# Building an antibody against the basic wing of an archaeal regulator

The target is a winged helix-turn-helix transcriptional regulator from Halobacteria, a member of a family whose proteins typically bind DNA. The structures and outcomes described here are all computed, not measured: likely, but unverified.

Target sequence: MPGEAEDNGLSDEELDLYGYVSSSKRRVSVVTALKDNPMTPKQVAESADIRLNHVSNVLSELSDEALVTCINPHRKRGRVYRLTEVGDRVSKKVIQNE

The binder is an antibody Fv, a heavy and a light variable domain, numbered sequentially along each chain rather than by an antibody scheme.

Starting design: VH: EVKLVESGGGLVKLGGSLKLSCAASGFTMKDYGMSWVRQTPEKRLELVAAINADGSEAYYPDTVKGLFTISRDNAKNTLYLQMSRLKSEDTALYYCTRDPDGDDDLGDLAYWGQGTSVTVSS VL: DIVLTQSTSSLSASLGDRVTITCRASQDVFDLLSWYQQRPDGTVKLLIYYTPNLVSGVPSRFSGSGSGTDYSLTITNLEQEDIATYFCQQTLLLQPDTFGGGTKLEIK

Structure prediction before any mutation:
């Protein structure tokens, strides 16, 4: 049989997170911006064409769900965000289904 | 008009102790993070301690952790560096620094004093 | 830890010249790269912060540029007062060796 087996590779919790991300255009745009590189909120805003304050809110939401993380949390300005391992798996599925 | 004046440097023997002071003027110190940066005889700059505005958080590199203590007296507008068990590699010019805009980010170094010299001898 | 390399330790130039001082990071520092001037008397000033941002009061003949791992400080129309050592600093990570090794600029 063709090997389209469970190629999504997501757990039940990760499937819930997939739904969470997919339900918001802004969350989709932000994870899409972060798929290749860590970014500052300003870089995300430019890449996703979203206002900076909305990007900050979305990054906070995604961080609360452990989908993104700040690589320099000691900073208050110039913070850089990347996808977590879970965030990377979920975002690949989100982007695949767009 | 921001001014930082370091004092307390000098010649000290190996294993000795020294307390550096930094008198701040032209701003209200309690609103700003502050740091100590040293310049070695080879002219390399190193961040050796940083403290946030209310003194609740401090940073030390591993090489001086447990040996140096940064502290502040905001009422006197004065920053301190207590140094203990001094080694020859602690010989340097020690600068007091202040962050640029009171955002309380450790390690941002907008304003610098003139430095106070510490020489550790055998 | 992030290593900053200023490959040129000493540079000589003439008044009126354009000079470029480089700083290379061992990893992306996301434009969180600042430049300092240390004059011969030991006075240190912040010139440029977070790559292109000129500090108020610094002459416009100073400029910062770069991205990723490669950054530069450019001084145009070089003046006598520009005799100094120039240091880059990354502020992405808090670490003791947050500075480059410095580039000493002399006027010939």
């Amino acid at each position: 049989m063709p090997g389209e087996a469970e190629d999504n590779g997501l757990s039940d919790e990760e499937l819930d997170l997939y739904g969470y991300v997919s339900s918001s255009k802004r969350r989709v745009s932000v994870v899409t911006a972060l798929k290749d590189n860590p970014m500052t909120p300003k870089q995300v805003a430019e890449s996703a064409d979203i206002r900076l304050n909305h990007v900050s809110n979305v990054l906070s939401e995604l961080s609360d769900e452990a989908l993104v993380t700040c690589i320099n949390p000691h900073r208050k300005r110039g913070r850089v965000y990347r996808l977590t391992e879970v965030g990377d798996r979920v975002s690949k599925k989100v982007i695949q289904n767009e | 008009e921001v001014k930082l004046v370091e004092s307390g440097g000098g010649l000290v023997k190996l294993g000795g102790s020294l307390k550096l002071s930094c008198a701040a003027s032209g701003f209200t110190m309690k609103d700003y993070g502050m740091s100590w940066v040293r310049q070695t005889p080879e002219k390399r700059l190193e961040l050796v301690a940083a403290i946030n505005a209310d003194g609740s958080e401090a940073y030390y590199p591993d090489t001086v952790k447990g040996l140096f203590t940064i502290s502040r007296d905001n009422a006197k507008n004065t920053l301190y560096l207590q140094m203990s068990r001094l080694k020859s590699e602690d010989t340097a010019l020690y600068y007091c620094t202040r962050d640029p805009d009171g955002d309380d980010d450790l390690g941002d170094l907008a304003y610098w004093g003139q430095g106070t010299s510490v020489t550790v001898s055998s | 830890d992030i290593v900053l390399t200023q490959s040129t330790s000493s540079l000589s130039a003439s008044l009126g010249d354009r000079v470029t001082i480089t700083c290379r990071a061992s990893q992306d520092v996301f434009d969180l790269l600042s430049w300092y001037q240390q004059r011969p008397d030991g006075t240190v000033k912040l010139l440029i912060y977070y790559t292109p941002n000129l500090v108020s009061g610094v002459p416009s003949r100073f400029s910062g540029s770069g991205s990723g791992t490669d950054y530069s400080l450019t001084i145009t129309n070089l003046e006598q007062e520009d005799i100094a050592t120039y240091f880059c600093q990354q502020t992405l990570l808090l670490q003791p060796d947050t500075f480059g090794g410095g580039t000493k600029l002399e006027i010939k």

The heavy chain brought a run of acids in CDR-H3 to a basic stretch of the target. D103 paired with target R77, D104 with K76, and both D105 and D108 with R75. The light chain covered more apolar ground: F30 lay against target P38 and V80, L32 against G78, L92 against N72 and V80, and L94 against H74, while Y50 hydrogen-bonded to R75.

Each round made one or more substitutions in the working design, meaning the best version so far, and compared the result with it.

## Round 1: heavy D104E with light L32V/L92S/L94S

Heavy D104 formed a salt bridge with target K76. On the light chain, L32 sat against G78, L94 against H74, and L92 against N72 and V80, with a backbone hydrogen bond to N72 as well. The substitutions lengthened the acid, trimmed L32 and replaced the other two leucines with small, polar serines.

The variant was predicted to bind far more weakly, so the working design stayed as it was. The model did not settle on a reliable placement, leaving no new contacts to read. Lost apolar surface at light 92 and 94 probably contributed, though the four effects cannot be separated.

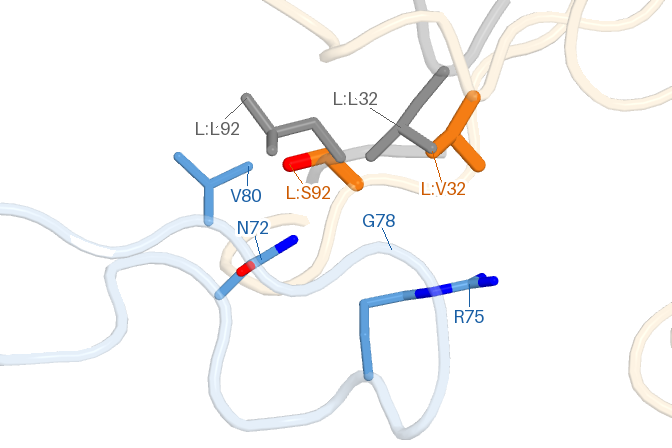
Light L92S and L32V laid onto the earlier design's pose, with the old side chains in gray, the new ones in orange and target N72, R75, G78 and V80 in blue. Throughout, dashed lines are the polar contacts of just the one model drawn; the discussion ignores those that don't recur across predictions.

## Round 2: heavy D105E with light L92E

Heavy D105 was a busy residue: it paired with target R75, lay along R75 and K76, and hydrogen-bonded to the backbone of K76 and R77. Light L92 still covered N72 and V80. Both positions received glutamate.

Predicted affinity fell sharply, and the working design was kept. Again the modelled complex had no dependable arrangement. At light 92, a charged side chain probably suited the apolar neighbor V80 poorly; heavy D105E kept its charge, so its share is harder to judge.

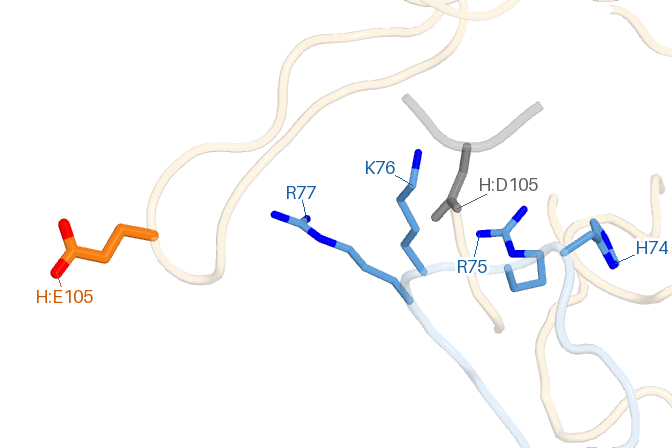
Heavy D105E laid onto the earlier design's pose, beside target H74, R75, K76 and R77.

## Round 3: light L32N/P52D

Light L32 rested on target G78, while light P52, in CDR-L2, had no steady contact. The first became a polar asparagine, the second an acid.

This pair was predicted to bind more tightly and became the working design. N32 stayed against G78 and added a side-chain hydrogen bond to its backbone, a plausible source of the gain. D52 still touched nothing steadily. The heavy-chain acids also shifted: D104 exchanged its K76 salt bridge for ones with R75 and R77, while D103 lost its contact with R77. The gain therefore cannot be pinned on N32 alone.

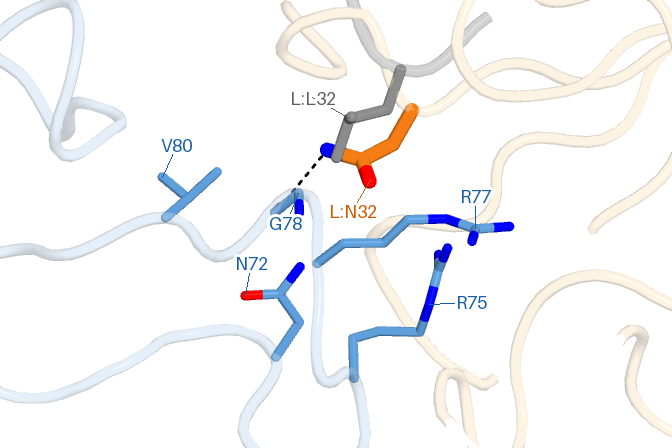
Light L32N near target N72, R75, R77, G78 and V80.

## Round 4: heavy D108L with light F30H/Y49T/L92I

Heavy D108 held a salt bridge with target R75. Light F30 lay against P38, T40 and V80, light Y49 against R77, and light L92 against N72 and V80.

The combination was predicted to bind more weakly, and the round 3 design remained in place. L108 still lay on R75 but could not pair with its charge. H30 gained a hydrogen bond to Q43 yet left P38, T49 lost steady contact, and I92 made only glancing contacts. Heavy D105 re-formed its salt bridge with R75, while D101 and D104 lost theirs with R77. The missing acid at heavy 108 is a likely contributor among several.

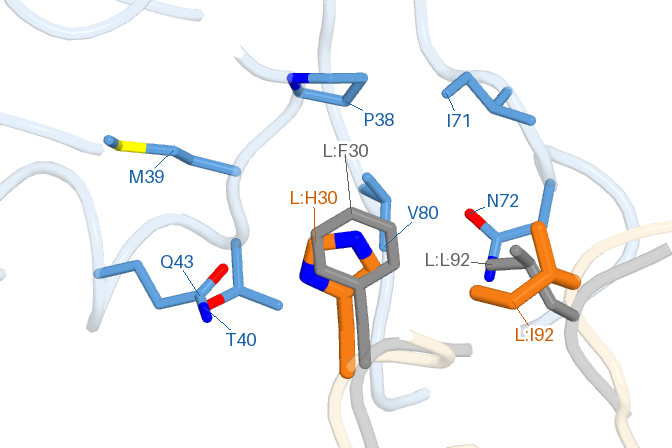
Light F30H and L92I among target P38, M39, T40, Q43, I71, N72 and V80.

## Round 5: heavy D104Q/G107D with light N32Y/L94F

In the working design, heavy D104 paired with target R75 and R77, and heavy G107 lightly brushed R75. Light N32 held the backbone of G78, and light L94 lay on H74. The substitutions neutralized one acid, introduced another nearby and placed two larger aromatics on the light chain.

A large drop in predicted affinity followed, and nothing was carried forward. No trustworthy placement emerged. Glutamine's lack of charge beside two arginines may have hurt, but the bulk of Y32 and F94 is an equally reasonable suspect.

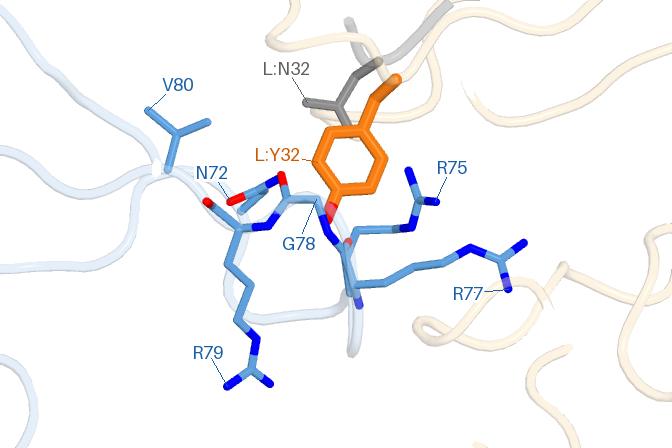
Light N32Y laid onto the earlier design's pose, near target N72, R75, R77, G78, R79 and V80.

## Round 6: heavy A58T with light L93F

Heavy A58, in CDR-H2, had no steady target contact. Light L93, in CDR-L3, only grazed target I71.

Predicted affinity rose, and both substitutions entered the working design. F93 now lay firmly against I71 and N72, whereas T58 remained out of contact. The larger aromatic surface at light 93 is the likeliest reason. Among the acids, heavy D105 regained its salt bridge with R75 as D104 gave up those with R75 and R77.

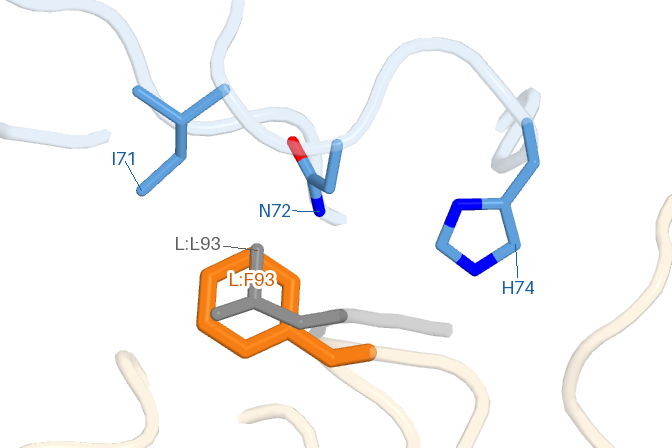
Light L93F against target I71, N72 and H74.

## Round 7: heavy D99A/D101E/D103G with light F93I

Heavy D101 formed a salt bridge with target R77, D103 touched K76 and R77 lightly, and D99 made no steady contact. Light F93 covered I71 and N72.

The set was predicted to bind far more weakly and was dropped. E101 lost the R77 salt bridge despite keeping its charge, and I93 only skimmed I71 and H74. G103 made a backbone hydrogen bond to K76, and D104 picked up R75, but D105 and D108 both let R75 go. Fewer salt bridges to the basic stretch probably explain part of the loss.

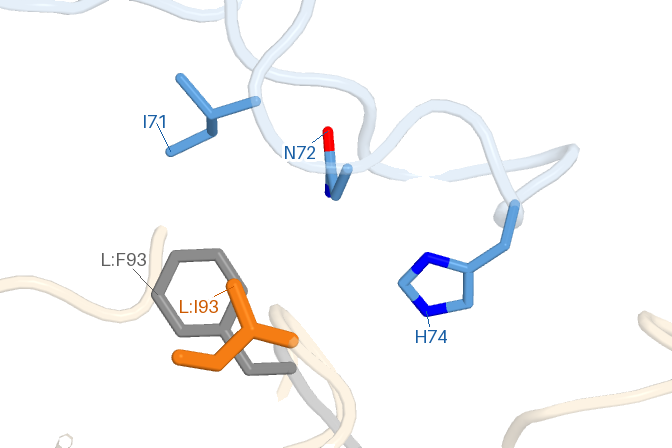
Light F93I near target I71, N72 and H74.

## Round 8: heavy N52T/D103E with light N53K/F93E

Heavy N52 and light N53 had no steady target contact. Heavy D103 lightly touched K76 and R77, and light F93 lay on I71 and N72.

Predicted affinity fell by a large margin, leaving the working design unchanged. E103 rested on K76, and T52 and K53 stayed out of reach. E93 remained against I71 but lost N72, while light L92 gained contact with I71. A charge beside apolar I71 is a probable liability, though the round does not isolate it.

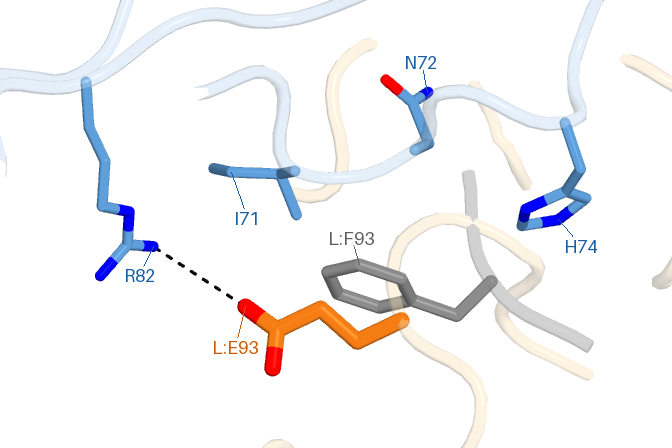
Light F93E near target I71, N72, H74 and R82.

## Round 9: heavy N52I/D103G

Heavy N52 was away from the target; heavy D103 had only light contact with K76 and R77.

The prediction was essentially unchanged, so the substitutions were not adopted. I52 still made no contact, and G103 kept a faint touch on K76. Elsewhere, heavy L106 gained a backbone-to-backbone hydrogen bond with H74, while light N32 lost one to R75. Since D103 had done little here, removing its side chain may simply have cost little.

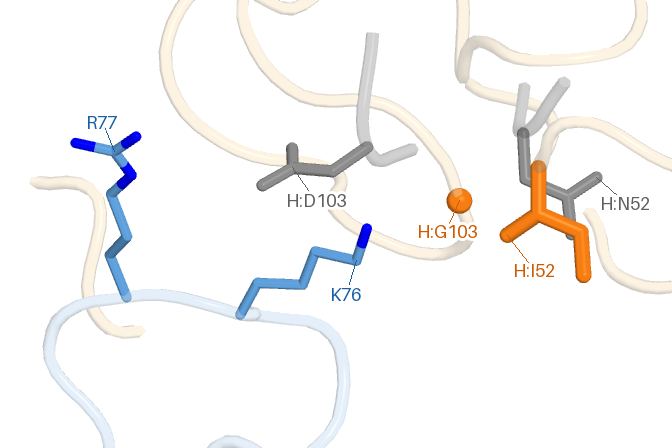
Heavy D103G and N52I, with target K76 and R77.

## Round 10: heavy D104N with light F93E

Heavy D104 now touched target H74 and K76 only lightly. Light F93 lay on I71 and N72.

The pair was predicted to bind much more weakly, and the working design held. Its placement was too uncertain to interpret contact by contact. One substitution removed a negative charge near K76 and the other put one near I71, so both plausibly ran against the local chemistry.

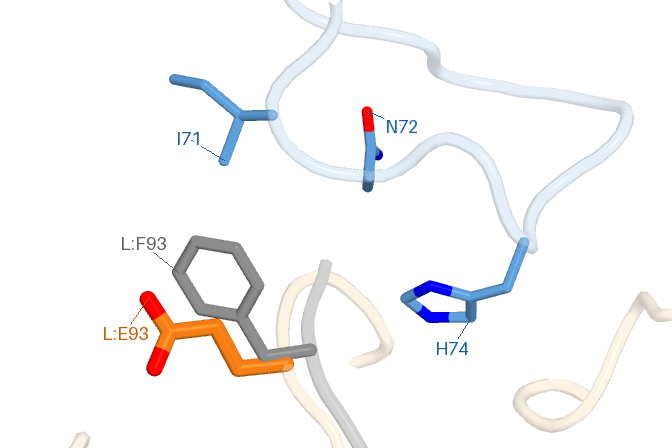
Light F93E near target I71, N72 and H74.

## Round 11: heavy D104F with light T91D

Heavy D104 had light contact with target H74 and K76. Light T91 hydrogen-bonded to R75 through both its backbone and its side chain.

Predicted affinity dropped steeply, and neither substitution was kept. D91 did form a salt bridge with R75, and its backbone bonded to H74; F104 made a backbone hydrogen bond to K76. However, heavy D101 lost its salt bridge with R77, and light F93 lost N72. The new salt bridge evidently did not make up for the other changes, perhaps including the lost charge at heavy 104.

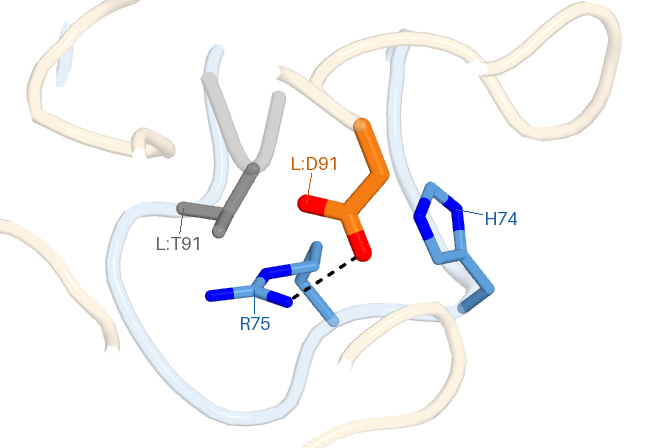
Light T91D beside target H74 and R75.

## Round 12: heavy D105E/G107S with light Y50L/L92D

Heavy D105 paired with target R75 and lay along K76, while G107 brushed R75. Light Y50 rested on G78, and light L92 on N72 and V80.

The variant was predicted to bind far more weakly, and the working design continued unchanged. No reliable arrangement was found. An acid in place of light L92 probably fitted poorly beside V80, but three other substitutions accompanied it.

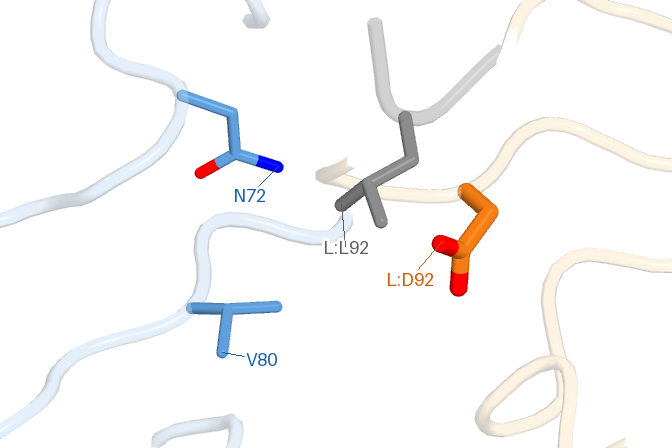
Light L92D near target N72 and V80.

## Round 13: heavy D105S/L106K

Heavy D105 still held target R75 and lay on K76. Its neighbor L106 lightly touched H74.

Predicted affinity fell, plainly though not drastically, and the working design was retained. S105 and K106 each had only slight contact with H74 and R75. The R77 salt bridge from heavy D101 and the R75 hydrogen bond from light N32 also disappeared. Swapping an acid for a neutral residue and adding a lysine likely made this loop less suited to a basic surface.

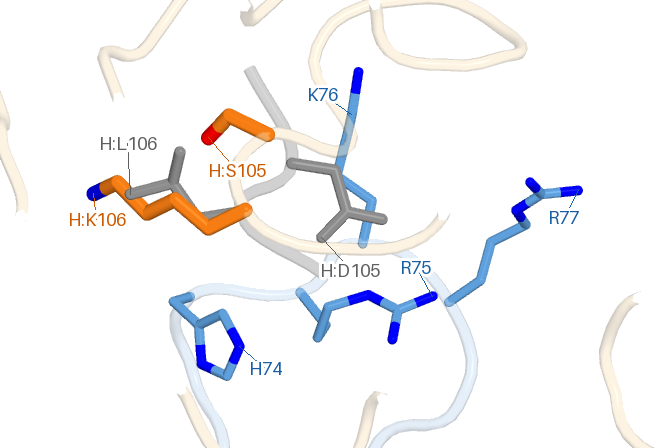
Heavy D105S and L106K near target H74, R75, K76 and R77.

## Round 14: heavy D105Y/D108N with light N32Y/Y50A

Heavy D105 and D108 both paired with target R75. Light N32 bonded to R75 and to the backbone of G78, and light Y50 rested on G78.

A large fall in predicted affinity ruled the combination out. The model offered no dependable placement. Removing two negative charges that faced R75 is a likely cause, alongside the altered light-chain surface.

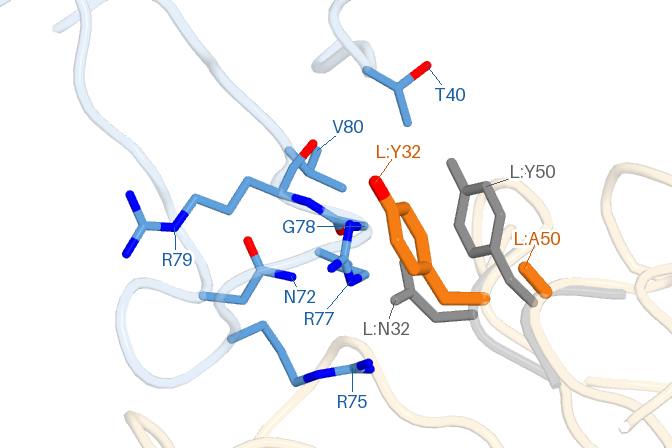
Light N32Y and Y50A laid onto the earlier design's pose, near target T40, N72, R75, R77, G78, R79 and V80.

## Round 15: heavy M29F/E57K

Heavy M29, in CDR-H1, and E57, in CDR-H2, both lacked steady target contact.

Predicted affinity barely moved, and the working design was left alone. F29 and K57 also stayed clear of the target, which probably explains why even a reversal of charge at 57 mattered so little.

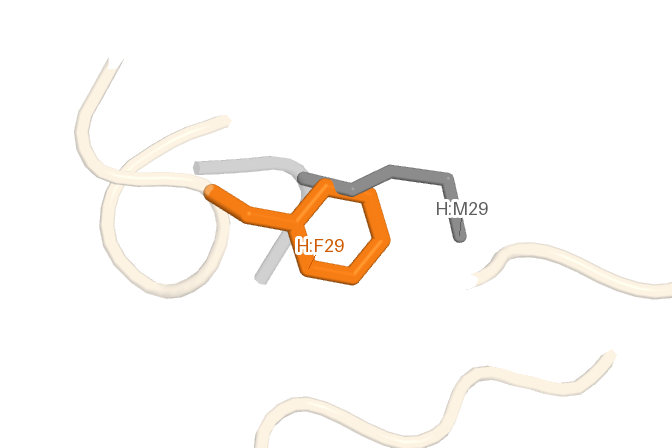
Heavy M29F, with no target residue close enough to be drawn.

## Round 16: heavy P100L/D103G with light V29I/D31G

Heavy D103 lightly touched target K76 and R77. Heavy P100 and light V29 and D31 had no steady contact.

This group was predicted to bind more tightly, and all four substitutions joined the working design. L100 grazed R77, G103 kept a slight touch on K76, and light Y50 extended onto R77. Against that, light N32 lost its bond to R75 and light L92 its contact with V80. These mixed changes do not clearly explain the gain.

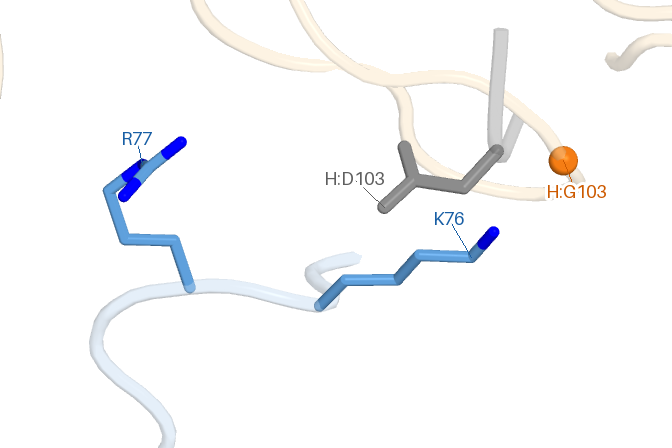
Heavy D103G near target K76 and R77.

## Round 17: heavy D101N with light L92F

Heavy D101 formed a salt bridge with target R77. Light L92 lay on N72.

The pair was predicted to bind far more weakly and went no further. F92 actually spread over I71, N72 and V80, and new backbone hydrogen bonds reached R75 and H74. But N101 made no steady contact, and light Y49 left R77. Loss of the charged partner for R77 is a reasonable explanation, although F92 may have contributed.

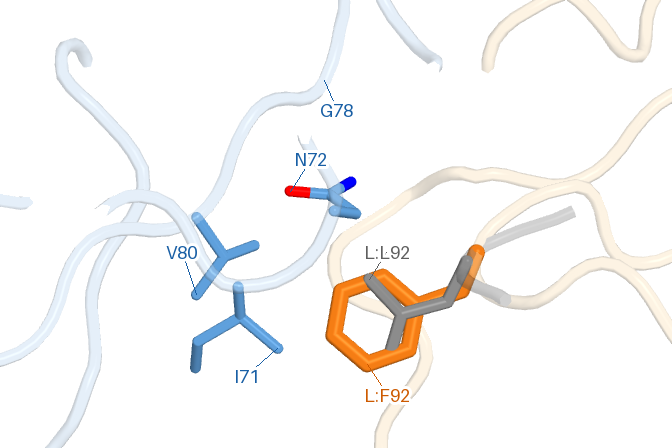
Light L92F among target I71, N72, G78 and V80.

## Round 18: heavy D104Y/D108S with light Y50N/F93L

Heavy D108 paired with target R75, and D104 lightly touched H74 and K76. Light Y50 lay on R77 and G78, and light F93 on I71.

Predicted affinity fell heavily, so the round 16 design stood. Y104 and S108 made only slight contacts, and L93 did little more. N50 bonded to R75, and light N32 and Y49 gained hydrogen bonds, but N32 no longer rested on G78. The added polar contacts apparently did not offset the lost acids and aromatic surface.

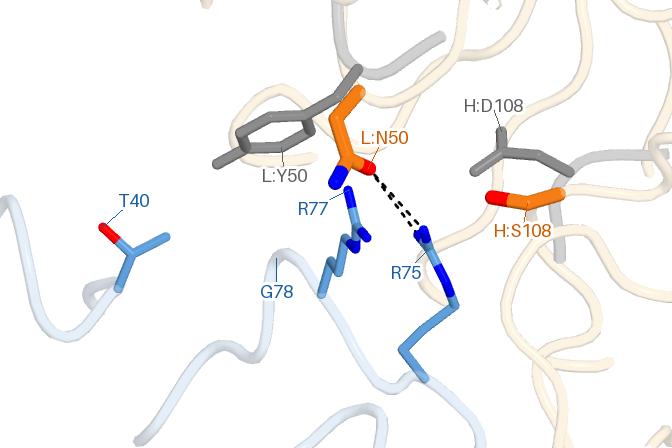
Light Y50N and heavy D108S near target T40, R75, R77 and G78.

## The final design

The best design overall was the one from round 16. It is predicted to bind far more tightly than the start, and it differs by heavy A58T/P100L/D103G and light V29I/D31G/L32N/P52D/L93F.

Final design: VH: EVKLVESGGGLVKLGGSLKLSCAASGFTMKDYGMSWVRQTPEKRLELVAAINADGSETYYPDTVKGLFTISRDNAKNTLYLQMSRLKSEDTALYYCTRDLDGGDDLGDLAYWGQGTSVTVSS VL: DIVLTQSTSSLSASLGDRVTITCRASQDIFGNLSWYQQRPDGTVKLLIYYTDNLVSGVPSRFSGSGSGTDYSLTITNLEQEDIATYFCQQTLFLQPDTFGGGTKLEIK

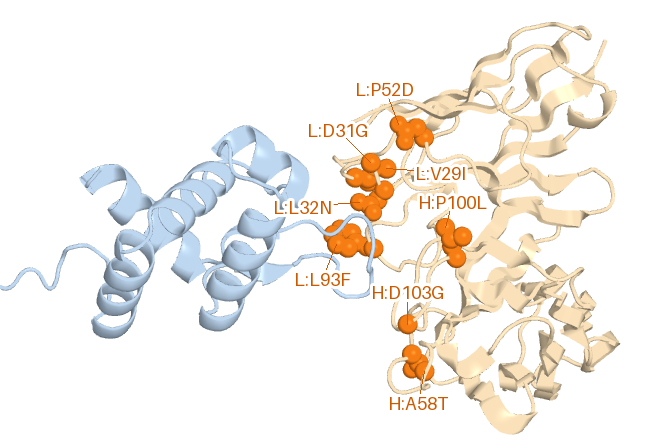
The whole final complex, with the target in pale blue, the binder in pale orange and the side chains that differ from the start as orange spheres.

## What this target wants from a binder

The predictions favor acids in CDR-H3 facing the target's R75, K76 and R77. In the final model, heavy D101 pairs with R77, and D105 and D108 with R75. Every substitution tried at these positions, or at D104, came with a loss. Glutamate at 101, 104 or 105 was no safe replacement, so charge alone seems insufficient. Heavy 103 is different: glycine there appeared in a neutral round and a winning one, as well as a losing one.

On the light chain, the predictions favor leucine at 92, beside N72, and phenylalanine at 93, against I71. Polar, acidic and other apolar replacements at 92 all accompanied losses, as did isoleucine, leucine and glutamate at 93. Asparagine at 32 suits G78, while tyrosine there appeared only in losing rounds. Y50, T91 and L94 are also best kept, as is F30 near P38 and V80.

The main things to avoid are neutralizing the acids that face the arginines, placing acids at light 92 or 93, and assuming that one new polar contact will repay a lost one. Most substitutions were tested in combination, so these are preferences for whole patterns more than verdicts on single residues.